Target, a BON domain-containing protein from Pseudomonadota: MDVTEHVKTALQNNDALKGFDITVVTLKGDVRLMGQLDSQAQIDEAIRIARSSDGAHSIHDELTLKK

Starting nanobody, with residues numbered sequentially along the chain: QVQLVESGGGPVEAGGSLRLSCAASGRTDLIAWMAWFRQAPGKEREFLSVLNPRSGRTSIADSVKGRFTMSRDPAKITVYLQMNGLKPEDTAVYYCAALRRGSIYDATDDSDYADWGQGTQVTVSS

Computed backbone of the complex, before any changes:
């Protein structure tokens, strides 16, 4: 089971996050996110998706709000 | 355009240490993560470590955990690979590579990396 494919599918299916410059890198079950988003709600949703993806066991976010 | 230049390779005795450097220039604003790979003669390219150059946070491959450490210089877009306890098996060309922002990557998949340095040779003698 490929964590990268699970995260990609989940982010692609989320209308609130489409079109935003979110970058993800995985190493086995370790998922790291970075990017600038417009709201805390978007940041929280990206983290929720990563945390809930099958195969993910540690999440490190470096997401920030656009100033 | 992103340019990556490795340095610090060379001959070293078994048990010794080396520190590799990789300096990034050009459109460094496009870089999301930087990584080290290596390729020994007759083998596939092997992932070693990945680092966010803005935060310094890293992940490292199990095969070198405890011996290799990736770090960065916050004043320059430069990353390092500190290699301790070197063995003849560590003989390889070592490459610096970068992931561009805006996509979803597997750190170990070398085809995901848009930018590569020329490589620096490390030769560990017994």
């Amino acid at each position: 089971m490929d964590v990268t494919e699970h995260v990609k599918t989940a982010l692609q299916n989320n209308d609130a996050l489409k079109g935003f410059d979110i970058t993800v890198v995985t190493l086995k079950g370790d998922v790291r996110l970075m990017g600038q988003l417009d709201s805390q709600a978007q940041i929280d949703e990206a983290i929720r998706i990563a945390r809930s993806s099958d195969g993910a066991h540690s999440i490190h976010d470096e997401l920030t709000l656009k100033k | 355009q992103v340019q990556l230049v490795e340095s610090g390779g060379g001959p070293v005795e078994a048990g010794g240490s080396l520190r590799l450097s990789c300096a990034a220039s050009g459109r460094t604003d496009l870089i999301a993560w930087m990584a080290w790979f290596r390729q020994a003669p007759g083998k596939e390219r092997e992932f070693l470590s990945v680092l966010n150059p803005r935060s310094g946070r890293t992940s490292i491959a199990d095969s070198v955990k405890g011996r290799f450490t990736m770090s960065r210089d916050p004043a320059k877009i430069t990353v390092y690979l500190q290699m301790n306890g070197l063995k003849p098996e560590d003989t390889a060309v070592y490459y610096c590579a970068a992931l561009r922002r805006g996509s979803i990557y597997d750190a170990t998949d070398d085809s995901d990396y848009a930018d590569w340095g020329q490589g620096t040779q490390v030769t560990v003698s017994s």

Every structure here, and every gain, loss or lack of change, is computed rather than measured.

## Candidate 1

Consider G102->F and I104->F in the binder's CDR3. The G102 backbone hydrogen-bonds to target D21 and T23, and I104 rests against target K8, L11 and V24. Relative to the starting design, predicted affinity is lowered. No reliable pose emerges, perhaps because one or both rings are too bulky here.

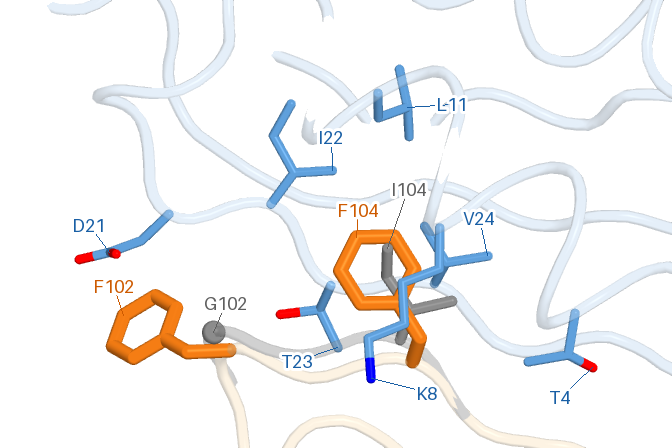
G102->F and I104->F near target K8, L11, T23 and V24, with old side chains gray, new ones orange and target residues blue. The close-ups each come from a single predicted structure, whose polar contacts are dashed; a bond that most other predictions lack is treated as absent in the text.

## Candidate 2

The edits are Y105->K and D106->S in CDR3. Y105 touches target T23 and pairs its backbone with target V24 and T26, while D106 sits near the like-charged target D2. Applied to this binder, they are predicted to be detrimental. The pose shifts, and K105 pairs with target I22 and V24 instead. Slipped strand pairing may outweigh any relief from charge repulsion.

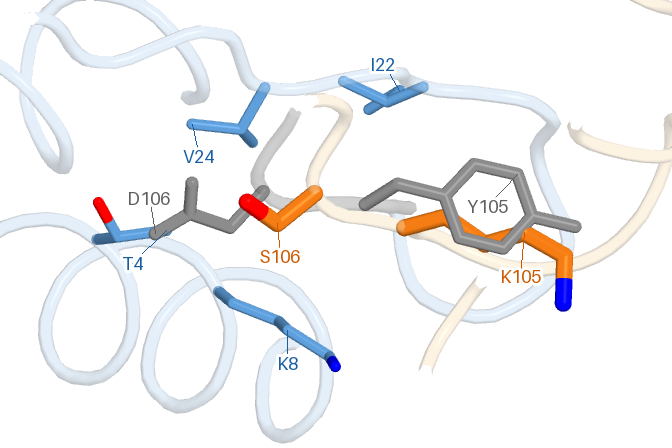
Y105->K and D106->S near target T4, I22 and V24, with the old binder laid onto the new pose.

## Candidate 3

R101->K and S103->G alter CDR3, where R101 forms a salt bridge with target D21 and S103 pairs its backbone with target V24. Flag on these edits: predicted affinity gain. K101 gives up the bridge and only grazes target T23, while G103 keeps the pairing. Glycine may let the loop settle more easily, though the contacts do not explain the gain. Both edits carry forward.

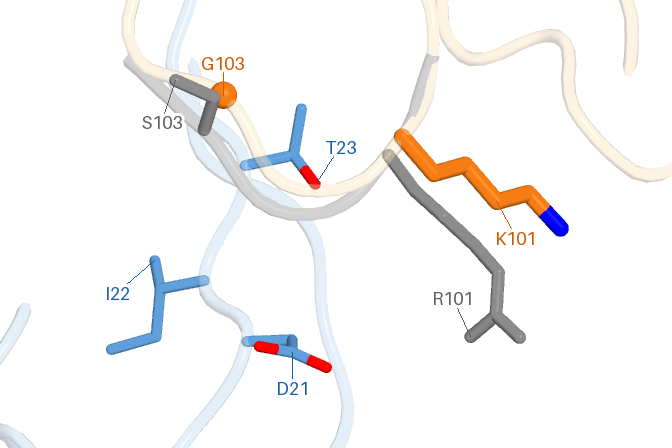
R101->K and S103->G near target D21, I22 and T23.

## Candidate 4

Consider R100->K and I104->R in CDR3. R100 only brushes target T23, whereas I104 lies against target K8, L11 and V24. Relative to the best design so far, predicted affinity is sharply lowered. The complex cannot be placed with confidence. The likelier cause is R104, which brings a long, positive side chain to a largely nonpolar patch beside target K8.

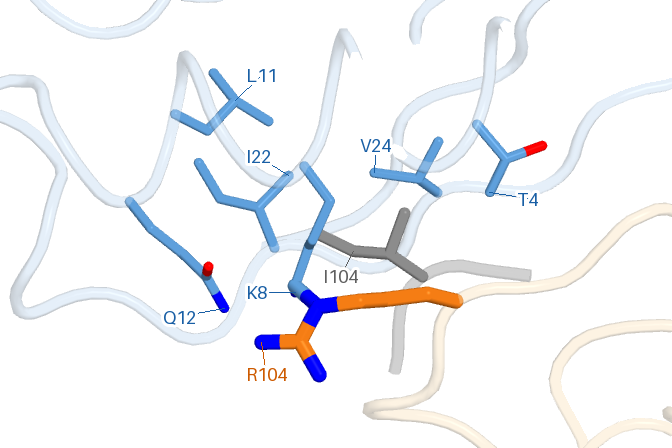
I104->R near target K8, L11 and V24.

## Candidate 5

The edits are A32->H in CDR1 and G102->Y in CDR3. Binder A32 lightly contacts target T23 and M34, and the G102 backbone hydrogen-bonds to target T23. Applied to this binder, they are predicted to be strongly detrimental. No dependable pose results. As in candidate 1, a ring at 102 may crowd the interface, though H32 could contribute.

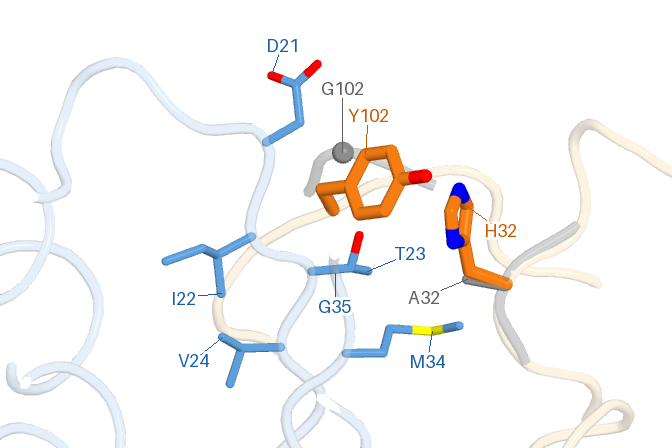
A32->H and G102->Y near target T23 and M34, laid onto the earlier pose.

## Candidate 6

G102->S and G103->I replace the CDR3 glycines whose backbones bond to target T23 and V24, respectively. Flag on these edits: large predicted affinity loss. The binding geometry becomes uncertain. The loop may need glycine's flexibility, or lack room for a branched side chain at 103.

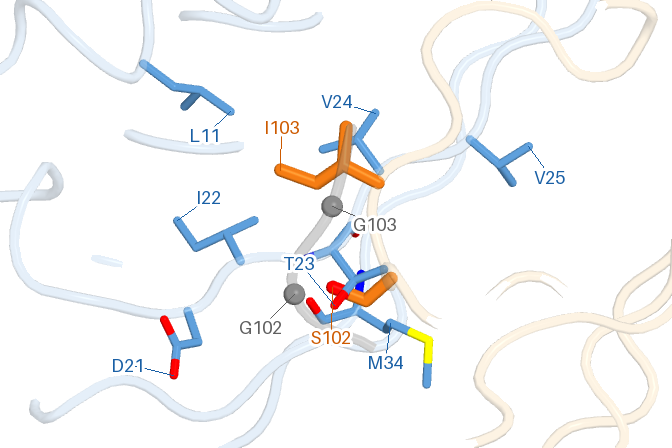
G102->S and G103->I near target T23 and V24, laid onto the earlier pose.

## Candidate 7

Consider R57->Q in CDR2 and I104->V in CDR3. R57 leans on target E62, and I104 on target K8, L11 and V24. Relative to the best design so far, predicted affinity is greatly raised.

Q57 keeps the E62 contact and adds a hydrogen bond to target R32. V104 nestles against target V7, K8 and V24, and binder A32 settles onto target M34. Removing a positive charge near target R32 may help, as may a closer fit of valine against the helix. Their shares cannot be separated, and both edits carry forward.

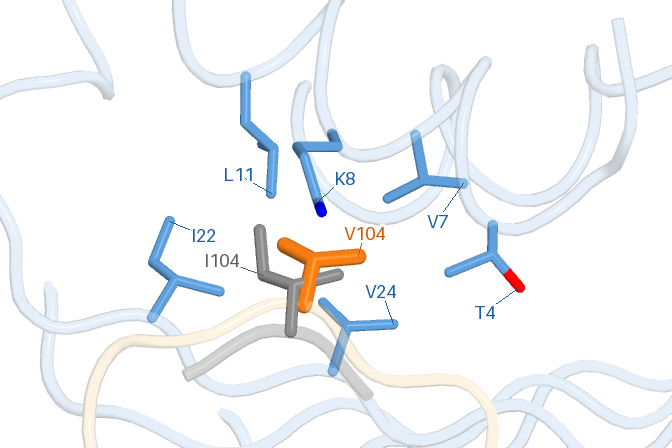
I104->V near target V7, K8, L11 and V24.

## Candidate 8

The edits are W33->F in CDR1 and T58->A in CDR2. W33 covers target V25, R32 and M34, and the T58 backbone hydrogen-bonds to target R32. Applied to this binder, they are predicted to be roughly neutral. F33 covers the same residues plus target T23, and A58 keeps the backbone bond, suggesting that both smaller side chains suffice. Neither edit is kept.

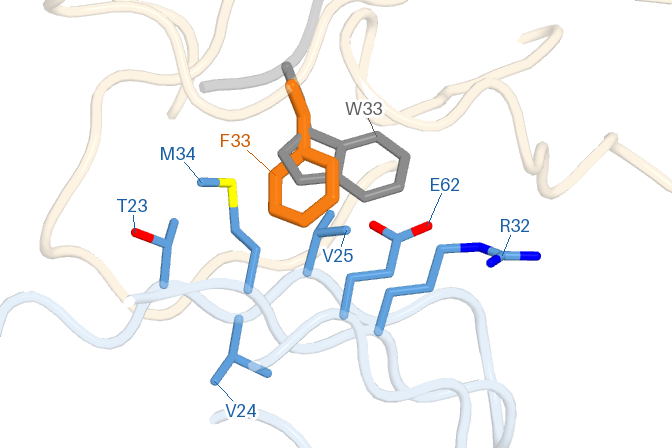
W33->F near target T23, V25, R32 and M34.

## Candidate 9

S55->R and T58->A alter CDR2, where S55 hydrogen-bonds to target E62 and the T58 backbone to target R32. Flag on these edits: predicted affinity loss. Both bonds disappear, and R55 only skims target E62 and T64, forming no salt bridge. Since A58 held its bond in candidate 8, arginine is the likelier cause, perhaps being too long to take over serine's role.

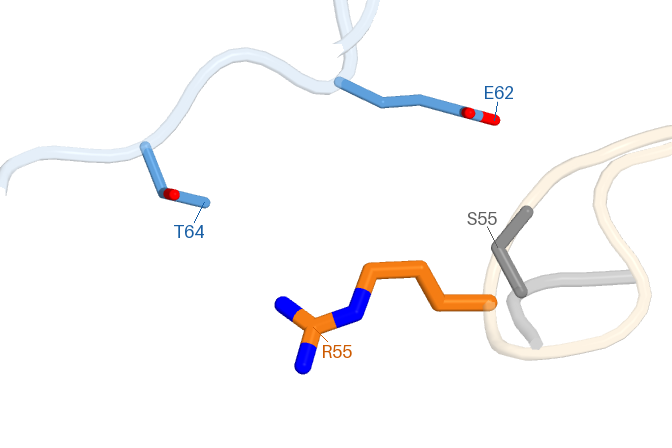
S55->R near target E62 and T64.

## Candidate 10

Consider N52->V in CDR2, with G103->N and T108->L in CDR3. N52 hydrogen-bonds to target E62, G103 pairs with target V24, and T108 grazes target L27. Relative to the best design so far, predicted affinity is lowered. N103 preserves the pairing and L108 gains contact with target L27 and K28, but V52 cannot supply the side-chain hydrogen bond. That loss, or giving up glycine at 103, may outweigh the added packing.

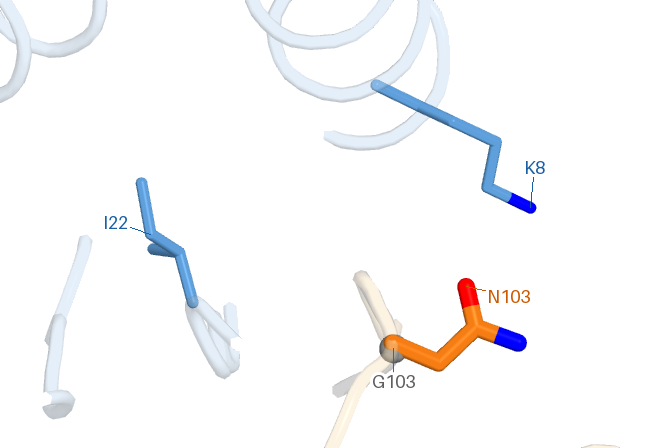
G103->N near target K8 and I22.

## Candidate 11

The edits are R100->G and G103->D in CDR3. R100 brushes target T23, and G103 pairs with target V24. Applied to this binder, they are predicted to be highly detrimental. The pose moves, G100 has no lasting target contact, and D103 leaves V24 to lie loosely near target Q12 and F20 through I22. Binder W33 also leaves target V25 and R32. Aspartate may disrupt the strand pairing, although glycine at 100 could also loosen the loop.

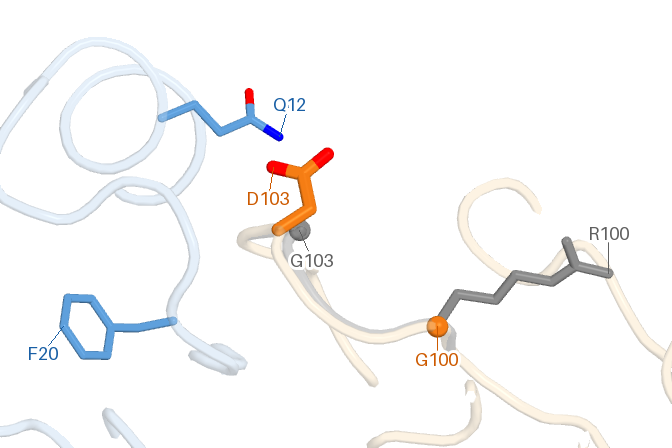
R100->G and G103->D with target Q12 and F20, the old binder laid onto the new pose.

## Candidate 12

Q57->S alters CDR2, and G103->R and Y105->R alter CDR3. Q57 contacts target R32 and E62, G103 pairs with target V24, and Y105 touches target T23 while pairing with V24 and T26. Flag on these edits: large predicted affinity loss. No trustworthy pose is found. Long, charged side chains in the pairing segment seem the most plausible cause.

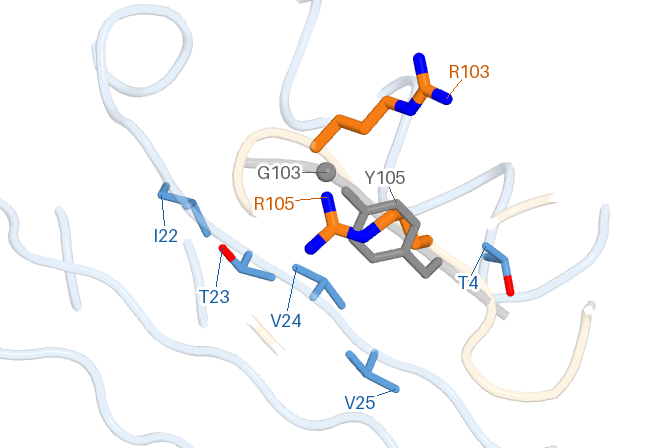
G103->R and Y105->R near target T23, V24 and V25, laid onto the earlier pose.

## Candidate 13

Consider V104->I and D106->S in CDR3. V104 sits against target V7, K8 and V24, and D106 now touches target T4. Relative to the best design so far, predicted affinity is steeply lowered. The binder shifts, taking I104 toward target L11, Q12 and I22 and leaving S106 with only faint contacts. Isoleucine suited the original pose earlier, and D106->S also accompanied a shift in candidate 2, so the aspartate may help hold the loop in place.

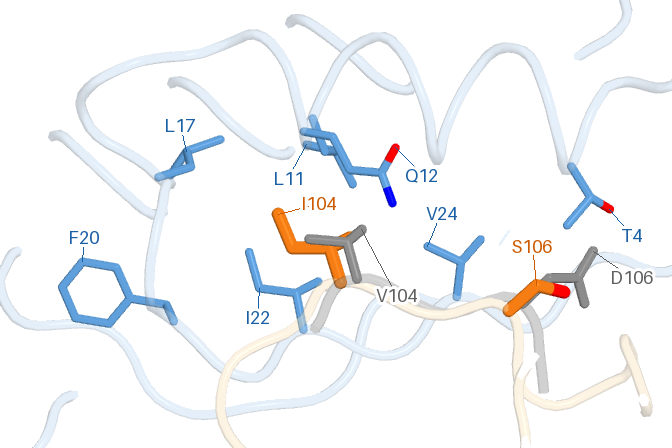
V104->I and D106->S near target T4, L11, Q12 and I22, with the old binder laid onto the new pose.

## Candidate 14

The edits are G103->S and V104->L in CDR3. G103 pairs with target V24, and V104 meets target V7, K8 and V24. Applied to this binder, they are predicted to be strongly detrimental. In a displaced pose, S103 loses the pairing and L104 lies against target K8, L11, Q12 and I22. Serine paired normally in the starting design, so leucine's shape, alone or combined with serine, is the likelier trigger.

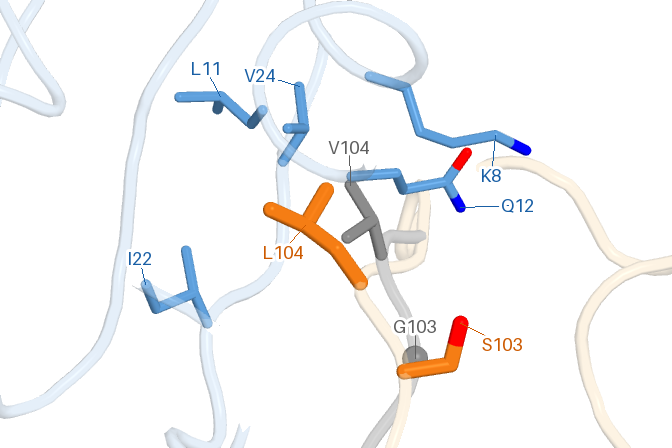
G103->S and V104->L near target K8, L11, Q12 and I22, with the old binder laid onto the new pose.

## Candidate 15

A32->G and W33->F alter CDR1, and Q57->S alters CDR2. Binder A32 touches target M34, W33 covers target V25, R32 and M34, and Q57 contacts target R32 and E62. Flag on these edits: little predicted change in affinity. G32 loosens its contact, but F33 extends to target T23 and V24, and S57 hydrogen-bonds to target R32 and E62. Small gains and losses may cancel. None of the edits is kept.

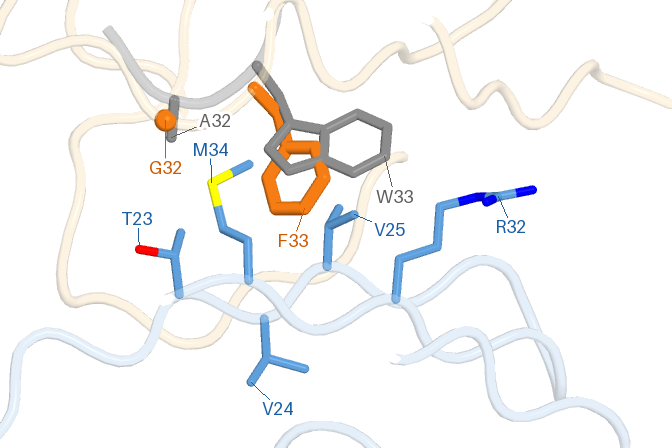
A32->G and W33->F near target T23, V25, R32 and M34.

## Candidate 16

Consider Q57->S and T58->A in CDR2, with D110->L in CDR3. Q57 hydrogen-bonds to target R32 and touches target E62, the T58 backbone bonds to target R32, and D110 has no persistent target contact. Relative to the best design so far, predicted affinity is raised.

S57 and A58 keep the bonds to target R32, and L110 stays off the target. Binder N52, Y105 and A107 gain packing against target M34, V25 and L27, respectively, while binder S59 loses its bond to target D30. Slightly closer seating may explain the gain, but no edit can be credited alone. All three carry forward.

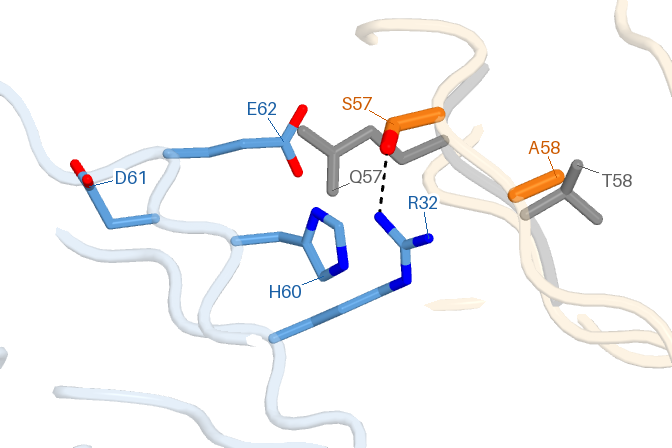
Q57->S and T58->A near target R32, H60 and E62.

## The resulting design

Candidate 16 is the best overall, with a confidently modelled interface and predicted binding far better than the start. It carries R57->S, T58->A, R101->K, S103->G, I104->V and D110->L.

Final sequence: QVQLVESGGGPVEAGGSLRLSCAASGRTDLIAWMAWFRQAPGKEREFLSVLNPRSGSASIADSVKGRFTMSRDPAKITVYLQMNGLKPEDTAVYYCAALRKGGVYDATDLSDYADWGQGTQVTVSS

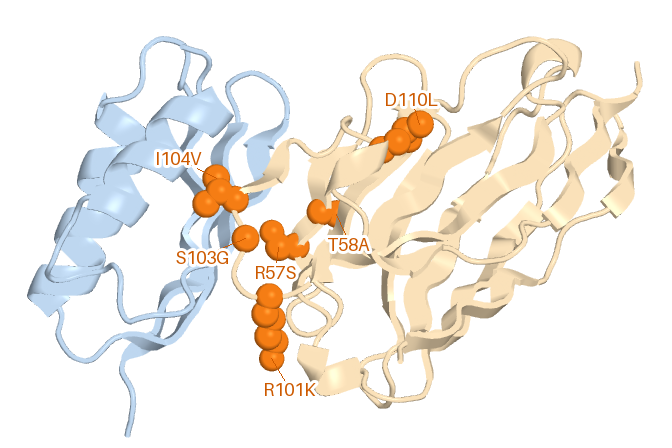
The final complex, target pale blue and binder pale orange, with side chains that differ from the start as orange spheres.

The predictions favor a CDR3 that runs along target T23 through T26, bonding through the backbones of binder 102, 103, 105 and 107. They prefer glycine at 102 and 103 and a compact valine at 104, against target V7, K8 and V24, with Y105 and D106 retained.

Across the target's sheet, they favor an aromatic residue at binder 33, tryptophan or phenylalanine, over target V25, R32 and M34. Short polar side chains suit CDR2, with N52 and S55 bonding to target E62, and S57 and S59 to target R32. Position 58 bonds through its backbone and accepts alanine.

Best avoided, though tested only alongside other edits, are bulky or charged residues at binder 102 through 104, positive charges at 55 and 105, valine at 52 and serine at 106.